Interviewer: What is the target?

Designer: An ACT domain-containing protein from Sphingomonas, possibly just one domain of it. The site spans parts of its helices and strands and the adjoining loops.

Interviewer: The target sequence is: MRVTVTGAASTSLLLRVVNLVALHELAFATLAAELADGGMVIRLDLADGAPPAEASLEKLRALVEVATVELTAQTGR

The starting antibody Fv is: VH: QVQLQHSGGGLEQPGGSLRISCAASGFSLSDFYSSWVRQAPGKGLQWVSTIFPGGDTSHYADSVRGRFTVSRDTSKNMVYLQMNSLRVEDTALYYCVKGDDSQDFWGQGTLVTVSS VL: DIQMTQSPATLSVSPGETVTLSCRASQSIGGNLAWYRHKAGQAPMILVSGASKRASGAPARFSGSGYGTEFTLTITSLQSEDFAVYYCLQEDIYPRTFGQGTKVEVK

Folding the sequences together gives this model.
Amino acid sequence: MRVTVTGAASTSLLLRVVNLVALHELAFATLAAELADGGMVIRLDLADGAPPAEASLEKLRALVEVATVELTAQTGR
Amino acid sequence: QVQLQHSGGGLEQPGGSLRISCAASGFSLSDFYSSWVRQAPGKGLQWVSTIFPGGDTSHYADSVRGRFTVSRDTSKNMVYLQMNSLRVEDTALYYCVKGDDSQDFWGQGTLVTVSS
Amino acid sequence: DIQMTQSPATLSVSPGETVTLSCRASQSIGGNLAWYRHKAGQAPMILVSGASKRASGAPARFSGSGYGTEFTLTITSLQSEDFAVYYCLQEDIYPRTFGQGTKVEVK
């Protein structure tokens, strides 16, 4: 499962996301961040096969500077 | 030079509609999020809404959700706030704000008055 | 919504004094707090972001501190332009919320 966060083009967004991941113990295998035109994209490949709790996704969506949070299935580990 | 120029304020009756706007110069709205913040007479500051580049993602204060719509026209470098179902408590000086966490840029504000 | 409570509501002080303004959040916001000075007839000016980072263009006499729920803004040697209303703003989660303001006035 992959969580994709988009938002403000700043390292502040990255810090907010990482802090929330640590506080809520979202187990991830990889974390990647990319600056694109007009924003940052942060991709979290989750370590286990179970989807994250909806409450955790809603907490990410509530963060200031976050525009969108999407959960997508990922084939192959 | 970053500048935010307001227009579109005025007087409306309760239940009416008004659109206010903010022209950005010195930066492209396709690169930065924008916010609206207001101040009612004799009151403090209140965040109203934020819109992100790349389209339609926006967030609203509870007091305006469902009545106000923030939008932008990147070809004109304009941010808009469409205010419907206006209430007396929407009377305020409305600021547009360029979103940049390390430094804010604020317009001079435009006055919206809602009275019967 | 996170409620921001500022104290005192009004502060009467003389030029040159040092003052400390307080802001309390109803739940932890980490370091995601900004301070603004709002002089009548002007747009608000950011003084501090991230609880303690002085904003570009903010005078060196302004300093912020705090983490979690308790935050302070210290203004050393008040100048004439510092007699204004000060707001804290939480920028942790939507909706962003301001405190009700502290008015700093000359006496």

Numbering runs sequentially along each chain. What do the results rest on?

Designer: Every structure and outcome is computed, with binding predicted from a modelled interface rather than measured.

Interviewer: What does changing light-chain Tyr94 to Phe, in CDR-L3, do?

Designer: It is predicted to weaken binding greatly. Tyr94 lies against target Ala62, Leu63 and Val64 and hydrogen-bonds to the Glu65 backbone. Phe keeps a backbone bond to Ala62 but loses the Ala62 packing and the Glu65 bond, suggesting that the hydroxyl matters.

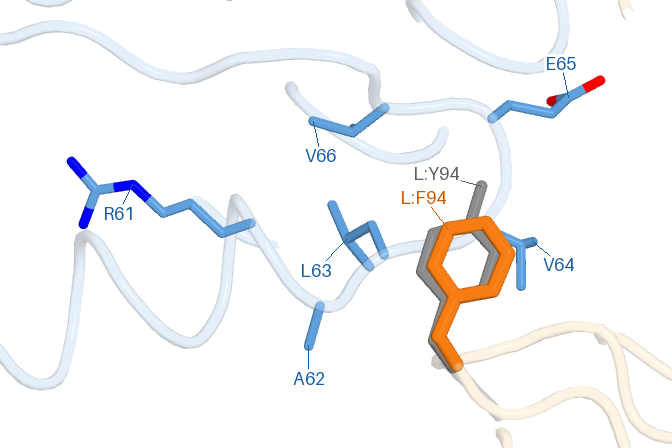
Light-chain Tyr94 to Phe beside target Arg61 through Val66, with the old side chain gray, the new one orange and target residues blue. Dashes in these pictures mark polar contacts in a single prediction; the text goes by what most predictions agree on, which may be fewer bonds.

Interviewer: And heavy-chain His59 to Ala, in CDR-H2?

Designer: The calculation strongly disfavors it. His59 only grazes target Arg61, Val66 and Ala67, yet with Ala the model finds no reliable binding arrangement. Those faint contacts don't explain so large a loss.

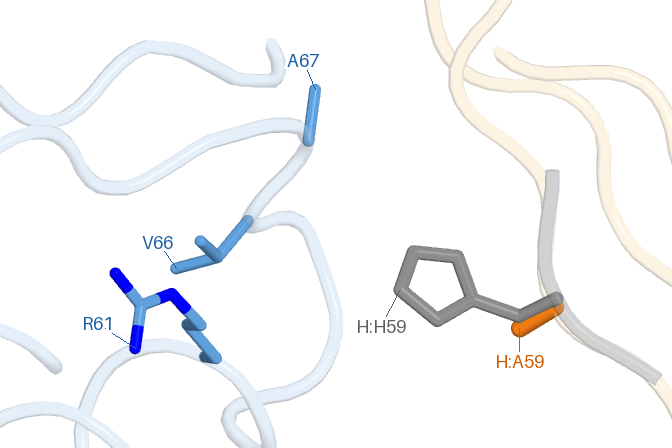
Heavy-chain His59 to Ala, laid onto the earlier pose, near target Arg61, Val66 and Ala67.

Interviewer: Heavy-chain Pro53 to Val, in the same loop?

Designer: That design is far less likely to bind, by the model. Pro53 rests on target Gly38, while Val leaves the placement uncertain. Proline's rigid ring may hold the loop in shape.

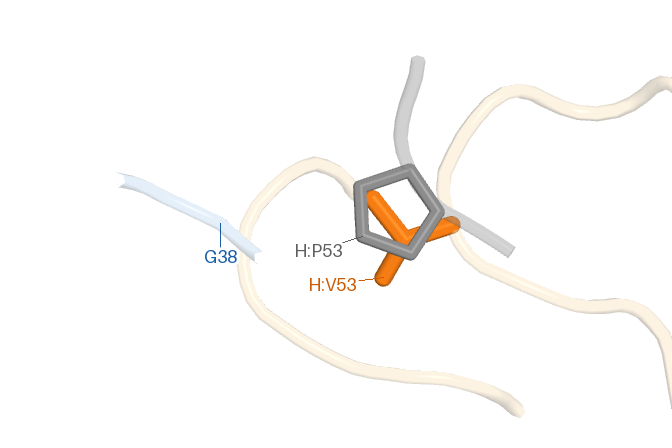
Heavy-chain Pro53 to Val near target Gly38.

Interviewer: What about heavy-chain Tyr33 to Leu, in CDR-H1?

Designer: The modelled interface deteriorates sharply. Tyr33 sits against target Ala8 and Glu65, and Leu yields no dependable complex. A shorter, nonaromatic side chain probably cannot fill that space.

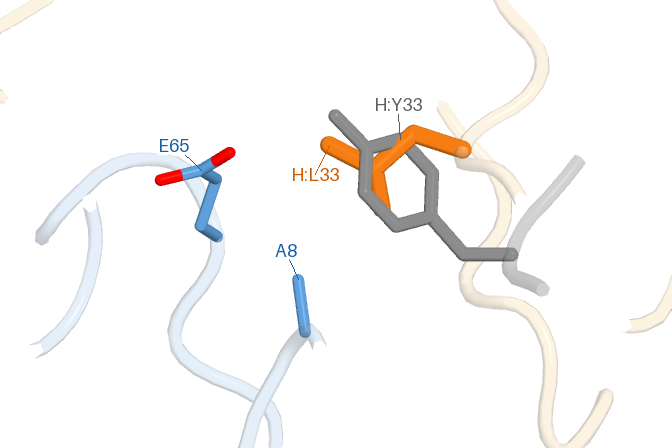
Heavy-chain Tyr33 to Leu near target Ala8 and Glu65.

Interviewer: Light-chain Tyr94 to Asp?

Designer: It is inferior by the score, though less so than Phe. Asp retains the Ala62 backbone bond and Val64 packing but loses the other contacts with that target loop, and heavy-chain Phe52 leaves target Gly7. Light-chain Asn32 gains a hydrogen bond and packing with target Arg16, perhaps softening the loss. The starting design remains the current lead.

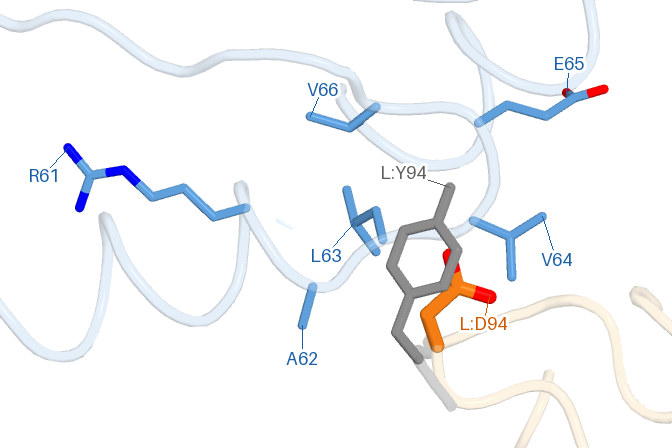
Light-chain Tyr94 to Asp beside target Arg61 through Val66.

Interviewer: How does light-chain Asn32 to Tyr, in CDR-L1, fare?

Designer: It is predicted to strengthen binding and becomes the current lead. Asn hardly reaches target Arg16, whereas Tyr lies against it, plausibly because an aromatic ring suits arginine's flat, charged end. Light-chain Asp92 also gains a salt bridge and a backbone hydrogen bond to Arg16.

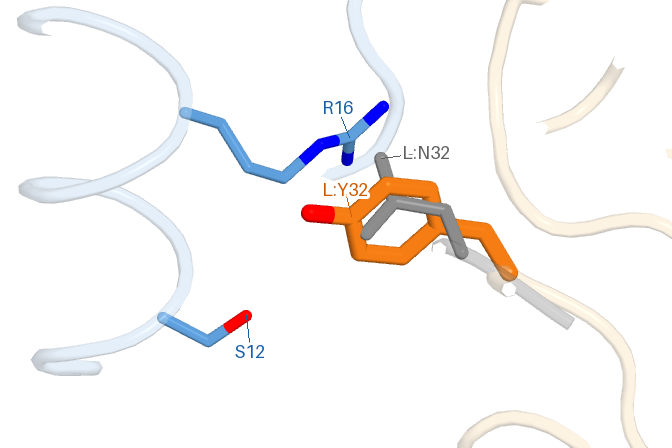
Light-chain Asn32 to Tyr near target Ser12 and Arg16.

Interviewer: Then light-chain Asp92 to Leu, in CDR-L3?

Designer: The score is essentially unchanged, so Asp stays. Leu gives up both links to target Arg16 but keeps the backbone pairing with Val64. The salt bridge apparently adds little.

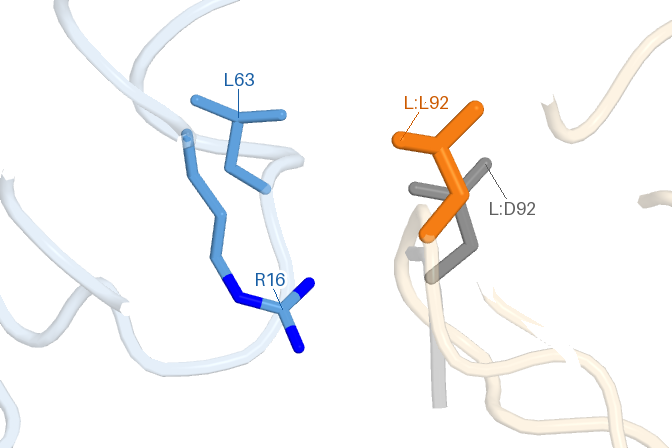
Light-chain Asp92 to Leu near target Arg16 and Leu63.

Interviewer: Heavy-chain Phe52 to Tyr, in CDR-H2?

Designer: This is disfavored by the calculation. Phe covers target Gly7, Glu65, Val66 and Ala67. Tyr adds a hydrogen bond to the Glu65 backbone but loses Gly7. Meanwhile, heavy-chain Tyr33 loses the packing and hydrogen bond it has with Glu65 in the current lead, and the light-chain Asp92 salt bridge goes. The added hydroxyl seems to disturb its neighbours.

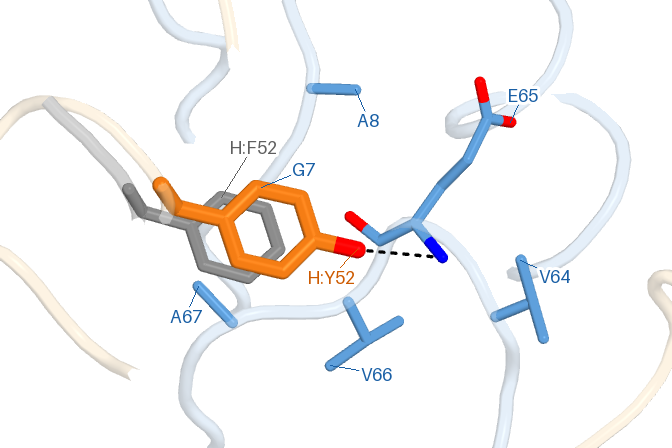
Heavy-chain Phe52 to Tyr near target Gly7, Ala8 and Val64 through Ala67.

Interviewer: Suppose heavy-chain Tyr33 to His comes with light-chain Tyr94 to Asp?

Designer: The pair is far inferior by the score. His33 makes no lasting target contact. Asp94 loses packing on target Ala62 and Leu63, plus backbone bonds to Glu65 and Val66. Light-chain Ile93 picks up Leu63, but heavy-chain Phe52 loses Gly7. Both tyrosines engage Glu65, so losing them together may compound the damage, though their shares are unclear.

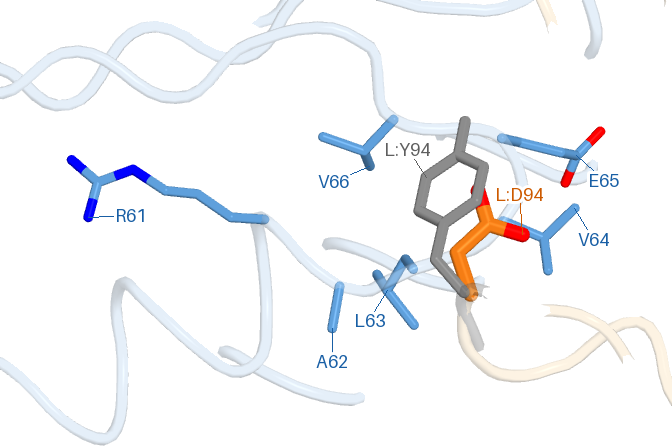
Light-chain Tyr94 to Asp beside target Arg61 through Val66.

Interviewer: Heavy-chain Thr57 to Val, in CDR-H2?

Designer: Predicted binding holds level, and Thr stays. Both similarly shaped side chains rest on target Ala67 and Thr68, so the threonine hydroxyl looks dispensable.

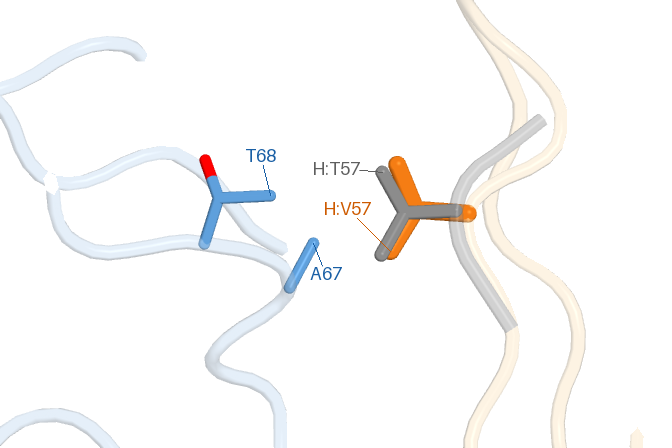
Heavy-chain Thr57 to Val near target Ala67 and Thr68.

Interviewer: What of heavy-chain Tyr33 to His together with heavy-chain His59 to Leu?

Designer: The modelled interface deteriorates. His33 merely brushes target Ala8 and Glu65. In the current lead, His59 hydrogen-bonds to the target backbone at Val66 and Ala67, which Leu's side chain cannot do, and it only skims Val66. Either change could be responsible.

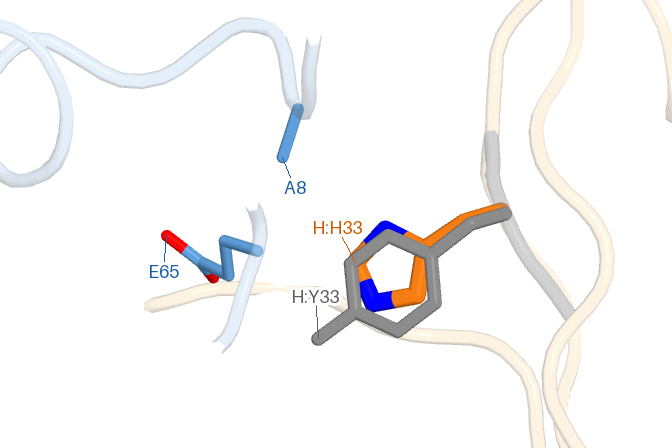
Heavy-chain Tyr33 to His near target Ala8 and Glu65.

Interviewer: Light-chain Asp92 to Glu?

Designer: The calculation has no real preference, and Asp stays. Despite keeping the charge, Glu loses both links to target Arg16, while heavy-chain Phe52 gains packing on target Ala8. The Val64 backbone pairing persists, as it does with Leu, which may explain the tolerance.

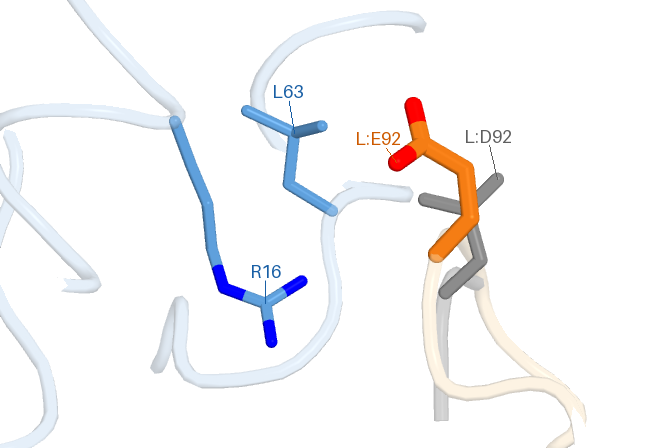
Light-chain Asp92 to Glu near target Arg16 and Leu63.

Interviewer: Heavy-chain Thr57 to Leu?

Designer: It is less likely to bind, by the model. Leu still meets target Ala67 and Thr68, so the contacts don't explain it. Unlike Thr and Val, it branches farther from the backbone, which may fit less well.

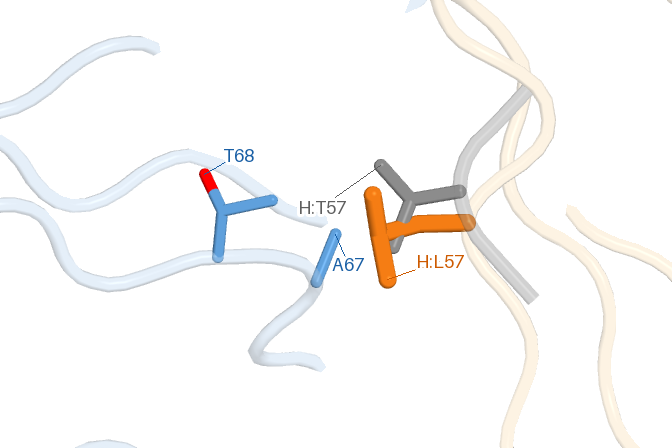
Heavy-chain Thr57 to Leu near target Ala67 and Thr68.

Interviewer: How about heavy-chain Asp31 to Asn, in CDR-H1, with light-chain Ile93 to Leu, in CDR-L3?

Designer: They score about even with the current lead, and neither is kept. Asp and Asn both sit at the fringe of target Gly38. Leu93 adds target Leu63 to the existing Ala62 contact, with no evident net benefit.

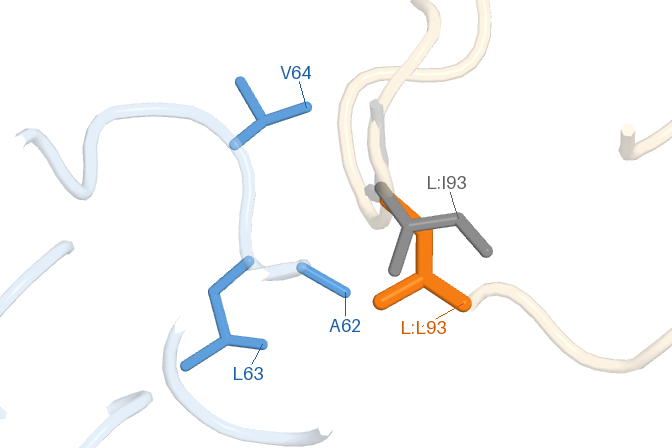
Light-chain Ile93 to Leu near target Ala62, Leu63 and Val64.

Interviewer: Heavy-chain Thr57 to Ile?

Designer: The modelled interface is no better or worse, so Thr remains. Ile keeps the contacts with target Ala67 and Thr68. It matches Leu in size but branches at the beta carbon like Thr and Val, suggesting that shape counts here.

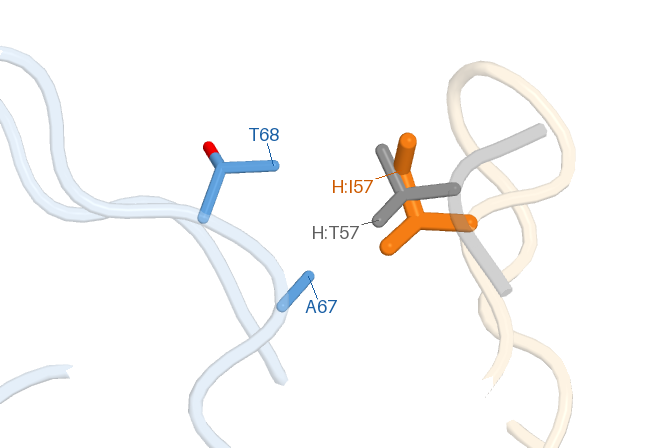
Heavy-chain Thr57 to Ile near target Ala67 and Thr68.

Interviewer: And heavy-chain Gly54 to Ile, in CDR-H2?

Designer: The calculation favors it, and it joins light-chain Tyr32 in the current lead. Gly scarcely meets target Asp37, whereas Ile reaches Thr6 on a target strand. It probably buries surface that glycine, having no side chain, leaves open.

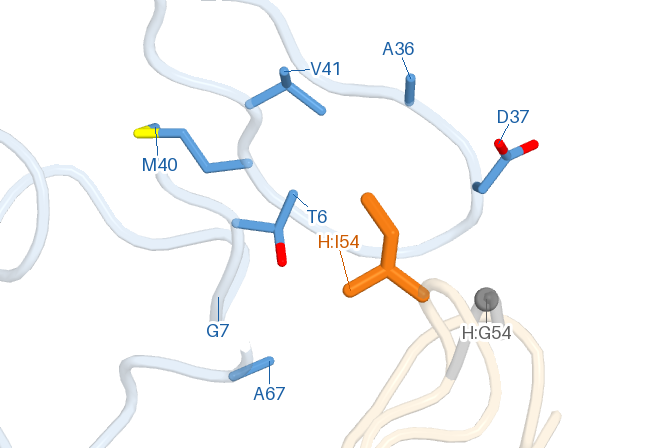
Heavy-chain Gly54 to Ile near target Thr6, Gly7, Ala36, Asp37 and Val41.

Interviewer: What happens with light-chain Glu91 to Asn plus light-chain Asp92 to Leu, both in CDR-L3?

Designer: The design is superior by the score, and both changes are kept. Glu91 only grazes target Arg16 and Val64, while Asn91 makes a backbone hydrogen bond to Arg16. Leu92 drops its Arg16 links but still pairs with Val64. Heavy-chain Asp101, in CDR-H3, now forms a salt bridge with Arg16 and packs against and hydrogen-bonds to target Ser12. Removing two acids may free Arg16 for that partner. Leu92 alone is neutral in an earlier lead, but Asn91 never appears alone, so the credit belongs to the pair.

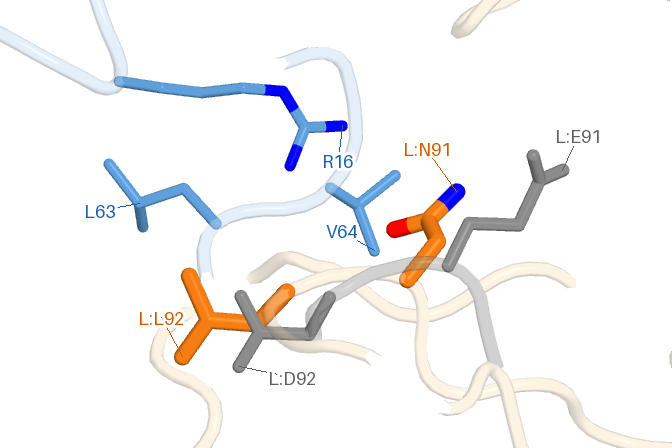
Light-chain Glu91 to Asn and Asp92 to Leu near target Arg16, Leu63 and Val64.

Interviewer: Which design is best overall?

Designer: That one, carrying heavy-chain Ile54 and light-chain Tyr32, Asn91 and Leu92. It is predicted to bind far better than the start, with a confidently modelled interface.

Its sequence is: VH: QVQLQHSGGGLEQPGGSLRISCAASGFSLSDFYSSWVRQAPGKGLQWVSTIFPIGDTSHYADSVRGRFTVSRDTSKNMVYLQMNSLRVEDTALYYCVKGDDSQDFWGQGTLVTVSS VL: DIQMTQSPATLSVSPGETVTLSCRASQSIGGYLAWYRHKAGQAPMILVSGASKRASGAPARFSGSGYGTEFTLTITSLQSEDFAVYYCLQNLIYPRTFGQGTKVEVK

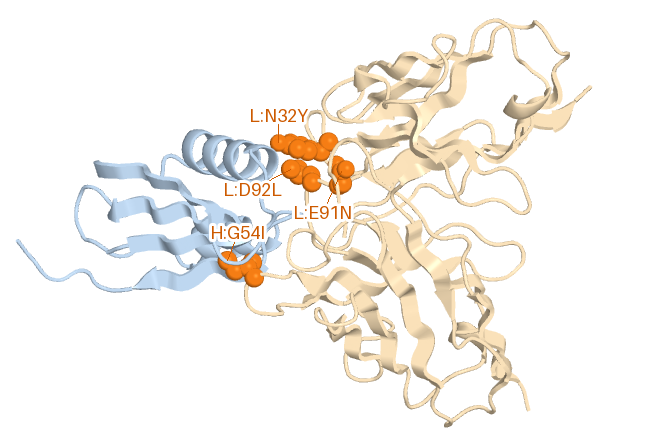
The final complex, with the target pale blue, the binder pale orange and side chains that differ from the start as orange spheres.

Interviewer: So what does this target want from a binder?

Designer: The predictions favor gripping target Ala62 through Ala67 with aromatic packing and hydrogen bonds to its backbone. That means tyrosines at light-chain 94 and heavy-chain 33, with Phe52 and His59 on the heavy chain. Along the neighbouring strands and loop, they favor heavy-chain Pro53, a hydrophobic Ile54 and a beta-branched residue at 57.

At target Arg16, they favor light-chain Tyr32 for packing and heavy-chain Asp101 as the charged partner, with the uncharged light-chain pair Asn91 and Leu92 alongside. Position 92 tolerates varied side chains while keeping its backbone bond to target Val64.

They disfavor stripping the hydroxyl from light-chain Tyr94, adding one to heavy-chain Phe52, shrinking either of the tyrosines that engage target Glu65, replacing heavy-chain Pro53 with Val or His59 with Ala, and putting Leu at heavy-chain 57.